Target: a Dabb family protein from an unclassified Aureispira, possibly a single domain of it: MGCKLEKMLRHIVLFKIFDPEHNIPKAMAFFYTLPEIEEVQHFSLQQDQDSILLYTEFESKAALKIYLEHDIHTEVKRNTERLIEEKKIFDF

Starting nanobody, numbered sequentially along the chain: QVKLQQSGGGLVQPGGSLRLSCAASESISGKAAMGWYRQAPGNQRELVATIYRYGYISYADSVKGRFTISRDNAKNTVYLQMNNLEPGDTAVYYCNLLIWRLGVPPKEYWGQGTQVTVSS

The two are predicted to dock like this:
Amino acid sequence: MGCKLEKMLRHIVLFKIFDPEHNIPKAMAFFYTLPEIEEVQHFSLQQDQDSILLYTEFESKAALKIYLEHDIHTEVKRNTERLIEEKKIFDF
Amino acid sequence: QVKLQQSGGGLVQPGGSLRLSCAASESISGKAAMGWYRQAPGNQRELVATIYRYGYISYADSVKGRFTISRDNAKNTVYLQMNNLEPGDTAVYYCNLLIWRLGVPPKEYWGQGTQVTVSS
Repeated sequence: MGCKLEKMLRHIVLFKIFDPEHNIPKAMAFFYTLPEIEEVQHFSLQQDQDSILLYTEFESKAALKIYLEHDIHTEVKRNTERLIEEKKIFDF
Repeated sequence: QVKLQQSGGGLVQPGGSLRLSCAASESISGKAAMGWYRQAPGNQRELVATIYRYGYISYADSVKGRFTISRDNAKNTVYLQMNNLEPGDTAVYYCNLLIWRLGVPPKEYWGQGTQVTVSS
């Protein structure tokens, strides 16, 4: 049996945050619960002056769908949506 | 309902060190974030350091390399070790706690404030 060449699906979100001095720490606190979702294979956050880069990897589009619909993800979105001025999504 | 009791402030010479403590009335294990803010007269309250779930840490640029945030879950306490203090570090320091978990509205708590004064 040969090696199976599978590519991880990268789901990357760039958030621009309202009132970043006060809201980036709040958004980051919620985002750091996302790795509790089993389907997340890799997770990192980077922050800059007014932005947060959320980097995630998944085994498949099906795994990404489970993540997006997960109760944790839904609660994080609900608690952070008013803090977010703009977001851009990059899936590879 | 959560009480945050701060201690450890005071007067220090430039170049000196202080350690601030913030003891919580409940377990701090698994809390979404704990951190330190400061406010000098005439300024907005500014973020100093935050420790997040799983031990991730963030610092304000002005304190990187000089301040260290840590926590002791057994004592329900978060610390701010402040080294190489400068007059610009003079402020009231506030401990902050953000509690959140699935299915529960988030709650934020503040300590009473601790004065830190750095003077020659």

Every structure and binding outcome described here is a computational prediction, not a measurement.

## L102F

Q: What does L102F do in the binder's CDR3?

A: Predicted affinity decreases sharply, and the starting design remains the current lead. L102 rests against the target's helical residues D71, I72 and E75. With phenylalanine there, no reliable binding arrangement emerges, perhaps because the rigid ring is too bulky for the space.

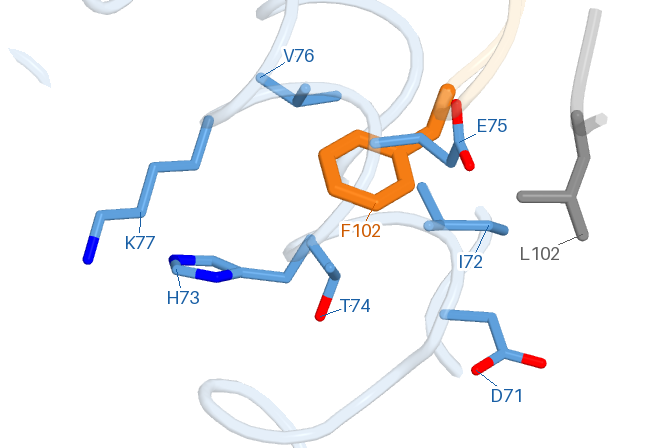
L102F overlaid on the earlier pose near target D71, I72 and E75, with the old side chain gray, the new one orange and the target blue. Here and below, any dashes link polar atoms that lie close in one sampled model; the discussion ignores those that don't recur across predictions.

## Y52F

Q: How does Y52F fare in CDR2?

A: It underperforms badly in silico and is dropped. Y52 lies across target P25, M28, A29 and Y32. Phenylalanine lacks only the hydroxyl, yet the complex can no longer be placed with confidence. The starting contacts do not explain so large an effect.

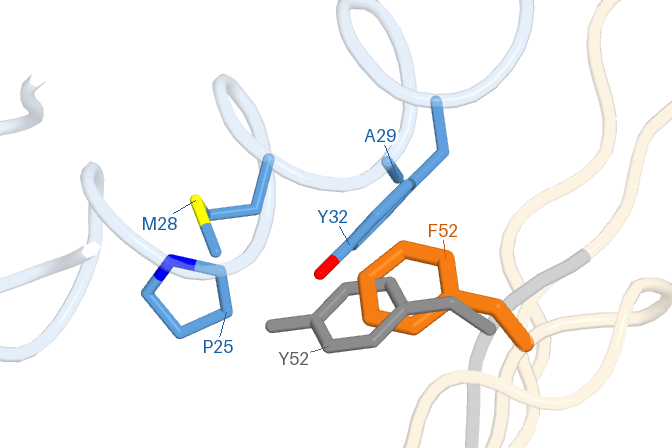
Y52F overlaid on the earlier pose, beside target P25, M28, A29 and Y32.

## R53S and Y54N

Q: What follows when R53S and Y54N put small polar side chains in CDR2?

A: Predicted affinity decreases, so neither is kept. R53 touches target T33 and forms a salt bridge with E36, to which Y54 also hydrogen-bonds. The variant's placement is uncertain. Shorter side chains may cover this patch poorly, but the two effects cannot be separated.

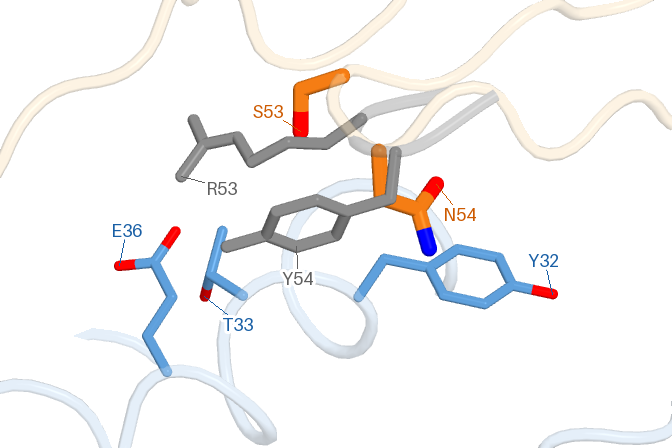
R53S and Y54N near target Y32, T33 and E36.

## S58L

Q: What about S58L, further along CDR2?

A: This design outperforms the start in silico and becomes the current lead. Serine hydrogen-bonds to target Q47, a strand residue, whereas leucine leans against it. Binder Y52 also gains a hydrogen bond to the backbone of target P25. Burying more surface may be worth more here than a small, exposed polar contact.

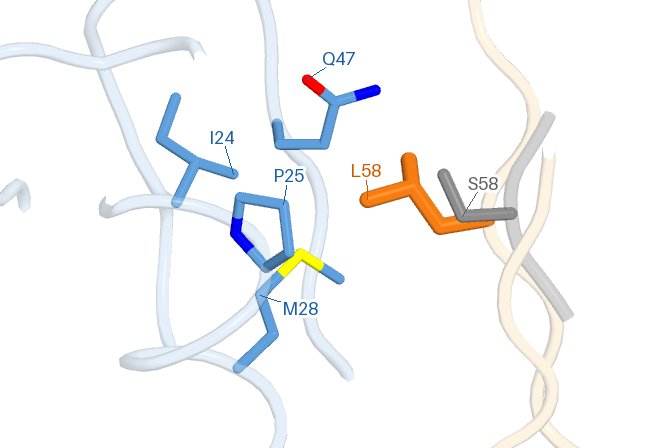
S58L with target I24, P25, M28 and Q47.

## Y54S

Q: With L58 in place, how does Y54S in CDR2 compare?

A: Predicted affinity decreases, and tyrosine stays. In the current lead, Y54 touches target P35; serine instead hydrogen-bonds to E36, and the pose shifts. Binder Y52 gains contacts with target P35 and the Y32 backbone but loses M28, A29 and its bond to P25. The new contacts apparently do not repay that loss.

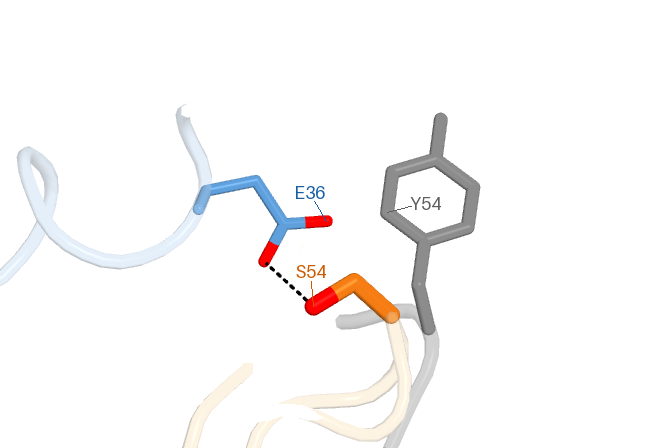
Y54S near target E36, with the old binder laid onto the new pose.

## Y52F with L58

Q: What does Y52F do to the design carrying L58?

A: The decrease in predicted affinity is large, and the current lead stands. Here Y52 touches target M28, A29 and Y32 and hydrogen-bonds to the P25 backbone. Phenylalanine cannot make that bond, which may be part of why the variant finds no dependable pose.

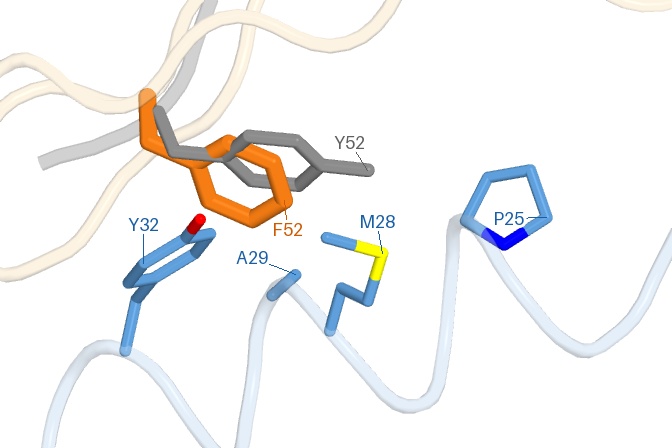
Y52F overlaid on the earlier pose, next to target P25, M28, A29 and Y32.

## L98F

Q: How does the CDR3 mutation L98F perform?

A: Predicted affinity is essentially unchanged, and L98 is retained. Leucine only grazes target A29, while phenylalanine reaches both A29 and F30. The ring suits these nonpolar neighbours, but the extra contact brings no evident benefit.

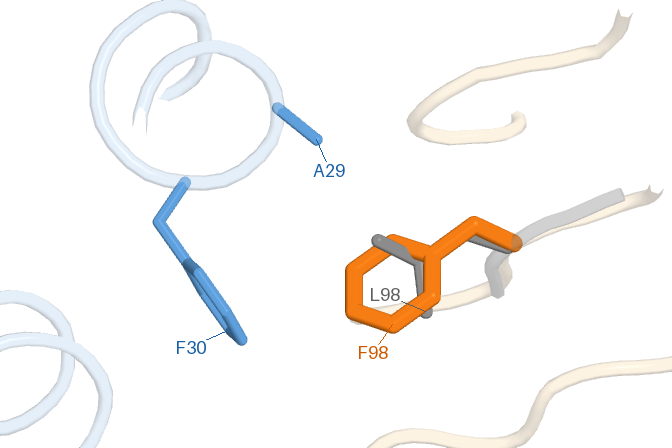
L98F beside target A29 and F30.

## A32L and Y52F

Q: What happens when A32L in CDR1 accompanies Y52F in CDR2?

A: Predicted affinity increases, and the current lead now carries L32, F52 and L58. Binder A32 hardly reaches target A29, but leucine sits against both A29 and F30. F52 covers target P25, M28, A29 and Y32 without the backbone hydrogen bond. Elsewhere, binder Q44 picks up target H22, and binder R53 loses T33. Since Y52F alone does badly on the same background, L32 probably supplies a hydrophobic anchor that makes the hydroxyl dispensable.

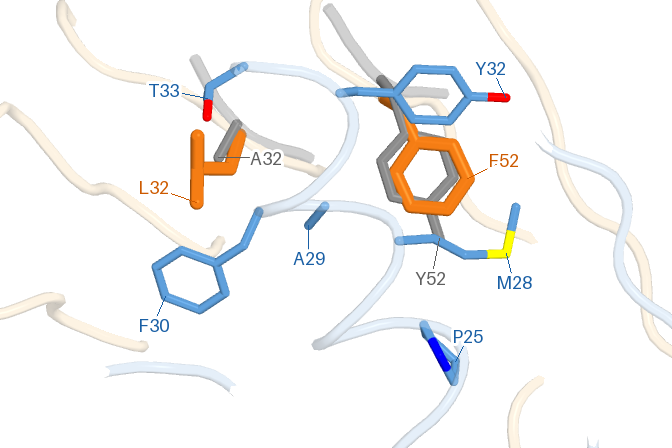
A32L and Y52F with target P25, M28, A29, F30, Y32 and T33.

## L98F with L32

Q: What does L98F in CDR3 do now that the binder has L32?

A: It performs about the same in silico and is not adopted. Phenylalanine turns a glancing touch on target A29 and F30 into closer contact. However, binder Q44 loses target H22, P106 loses N79, and G103 loses its backbone hydrogen bond to E75. The gains and losses may cancel.

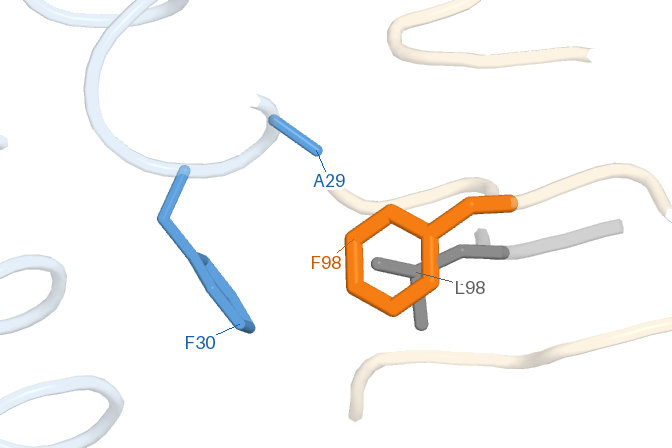
L98F against target A29 and F30.

## F52Y

Q: What is the effect of restoring the CDR2 tyrosine with F52Y?

A: Predicted affinity holds steady, so the current lead keeps F52. Tyrosine regains the hydrogen bond to the target's P25 backbone and still touches M28, A29 and Y32. With binder L32 present, either ring serves, which points to A32L as the source of the earlier gain.

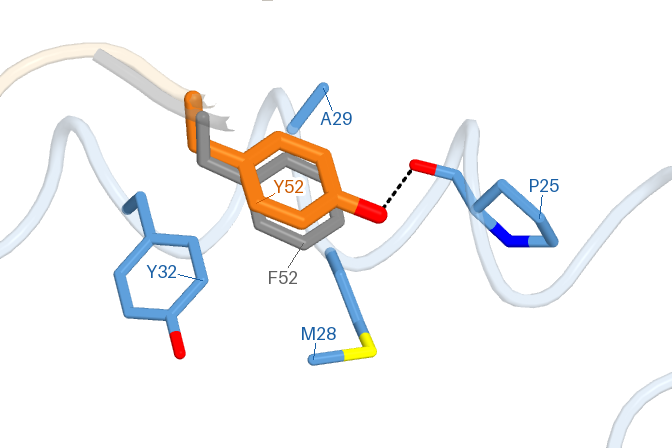
F52Y among target P25, M28, A29 and Y32.

## F52H

Q: And F52H, with a different ring at the same CDR2 position?

A: It underperforms by a wide margin in silico and is discarded. Histidine keeps target A29 and Y32 and hydrogen-bonds to the A29 backbone, but gives up P25 and M28. The smaller, more polar ring seems a poor cover for this largely nonpolar helix face.

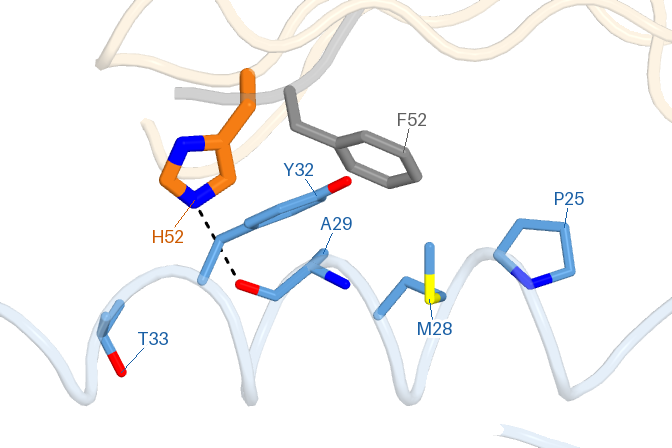
F52H with target P25, M28, A29, Y32 and T33.

## L32F

Q: How does the binder respond to L32F in CDR1?

A: Predicted affinity decreases steeply, and leucine stays. L32 fits against target A29 and F30, whereas the phenylalanine variant has no convincing bound arrangement. Both side chains are hydrophobic, so size or shape is the likely problem.

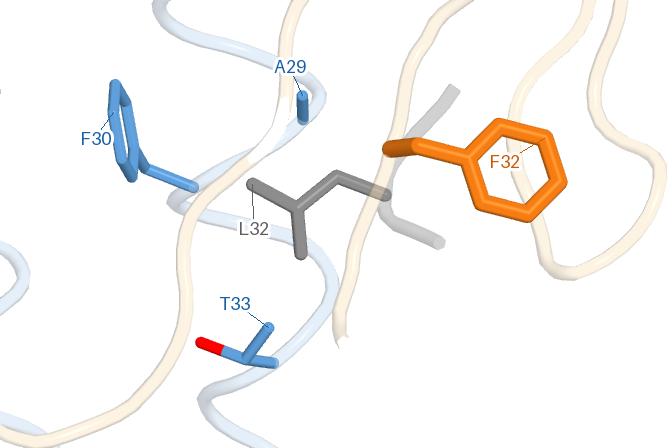
L32F near target A29, F30 and T33.

## L102P

Q: What does L102P do to the CDR3 loop?

A: The design underperforms in silico, leaving the current lead in place. Leucine spans target D71, I72 and E75, while proline touches only E75. Binder Q44 also loses target H22. Proline has less reach and restricts the backbone, either of which could loosen the loop's fit.

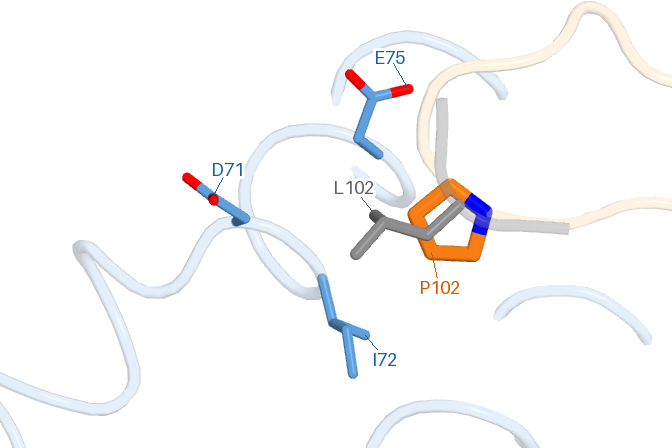
L102P beside target D71, I72 and E75.

## L32H and F52Y

Q: How do L32H in CDR1 and F52Y in CDR2 fare together?

A: Predicted affinity decreases greatly, and the pair is dropped. The current lead's L32 and F52 cover the target helix from P25 to Y32, but this variant cannot be positioned reliably. F52Y alone is neutral, so histidine is the likely cause: a polar ring may suit target A29 and F30 poorly.

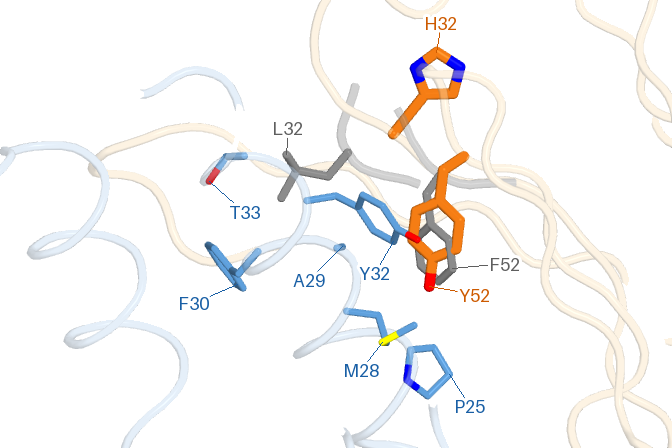
L32H and F52Y with target P25, M28, A29, F30, Y32 and T33.

## K31V

Q: What comes of K31V in CDR1?

A: It outperforms the current lead in silico and takes its place. Neither lysine nor valine makes a lasting contact with the target, so contacts do not explain the gain. An effect on the shape of the loop carrying binder L32 is possible, but speculative.

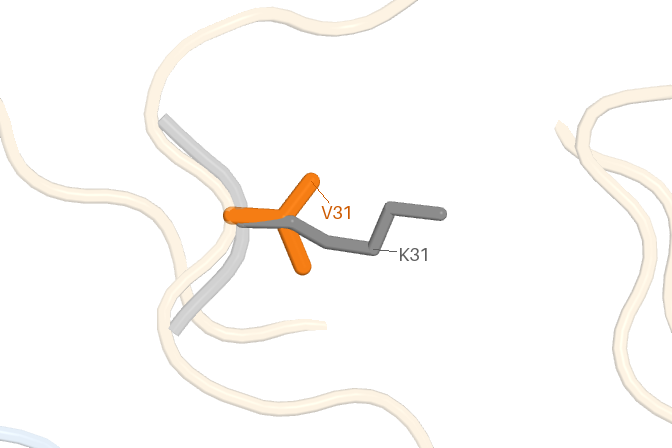
K31V, with no target residue close enough to be drawn.

## R53F and Y54N

Q: What happens with R53F and Y54N in CDR2?

A: There is no clear change in predicted affinity, and R53 and Y54 are retained. The salt bridge and hydrogen bond to target E36 disappear, and binder E46 loses contact with target E21. Instead, F53 lies against target Y32 and T33, and N54 touches Y32. Aromatic contact may make up for the polar bonds, something the earlier serine at 53 could not offer, though that design had a different background.

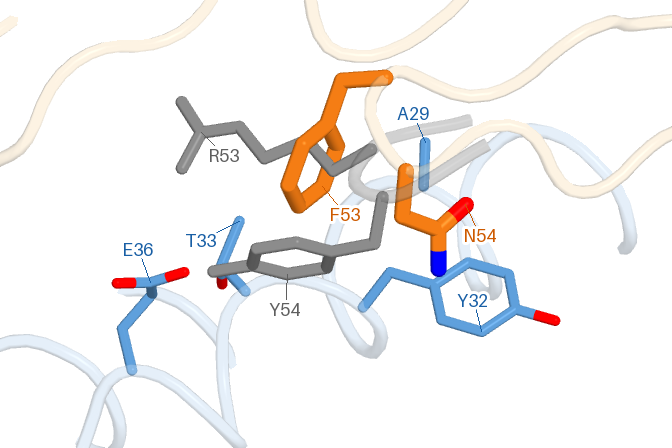
R53F and Y54N with target A29, Y32, T33 and E36.

## Y56N and E108D

Q: What is the result of combining Y56N in CDR2 with E108D in CDR3?

A: Predicted affinity decreases, and the current lead is unchanged. Asparagine still touches target Y32, as tyrosine does, though it offers less surface. E108 forms a salt bridge with target K26, which the shorter aspartate only brushes. Either mutation could contribute.

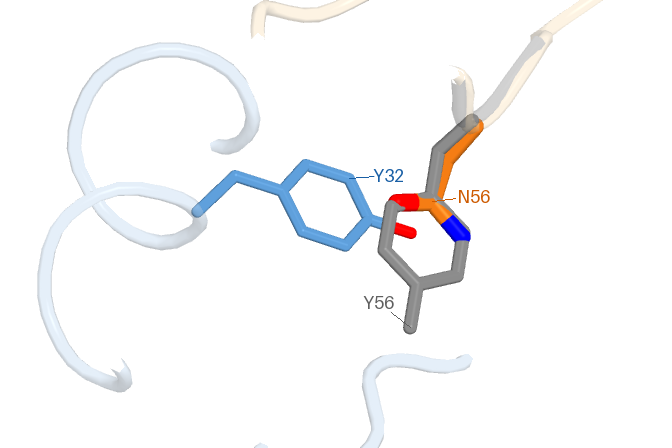
Y56N beside target Y32.

## E108D

Q: How does E108D in CDR3 perform alone?

A: It underperforms in silico, so glutamate stays. Aspartate has no stable contact with target K26, and binder G103 loses its backbone hydrogen bond to target E75. The charge is the same, so reach appears to matter. This mutation could account for the previous decrease, leaving the effect of Y56N unresolved.

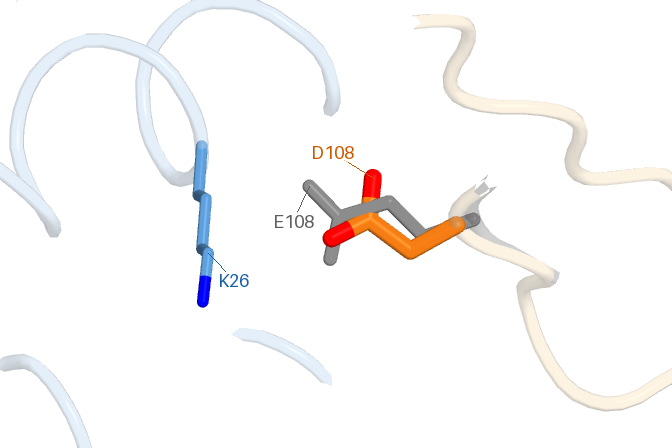
E108D near target K26.

## The overall best design

The best design carries K31V, A32L, Y52F and S58L. It far outperforms the start in silico, and its interface is predicted with confidence.

Its sequence is: QVKLQQSGGGLVQPGGSLRLSCAASESISGVLAMGWYRQAPGNQRELVATIFRYGYILYADSVKGRFTISRDNAKNTVYLQMNNLEPGDTAVYYCNLLIWRLGVPPKEYWGQGTQVTVSS

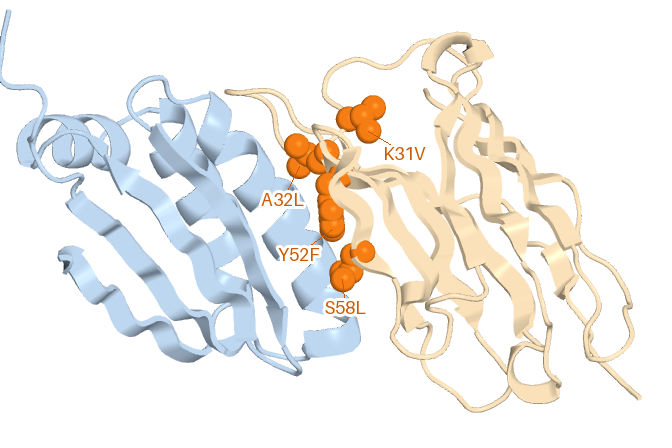
The whole final complex, with the target pale blue, the binder pale orange and the side chains that differ from the start as orange spheres.

## What the target wants

The predictions favor hydrophobic side chains of the right size along the target helix from P25 to T33. Leucine at binder position 32 suits target A29 and F30. Position 52 needs a six-membered aromatic ring over target P25, M28, A29 and Y32: tyrosine works with or without binder L32, phenylalanine only with it. Leucine is also favored at 58, against target Q47, and at 102, against target D71, I72 and E75. Valine is preferred to lysine at 31, for reasons the contacts do not reveal.

Binder W100 and P106 also meet target F30 and the helix bearing E75 and N79, but neither is varied here. Among the polar contacts, the predictions favor glutamate at 108, long enough to reach target K26. Binder R53 and Y54 engage target E36, although F53 with N54 does about as well by leaning on target Y32.

The predictions argue against phenylalanine at binder positions 32 or 102, histidine at 52 and probably at 32, proline at 102, serine at 54, the S53 and N54 pair, and aspartate at 108. An added contact is not enough by itself: phenylalanine at 98 brings no predicted gain, and new hydrogen bonds from S54 or H52 come with lost nonpolar contact and lower predicted affinity.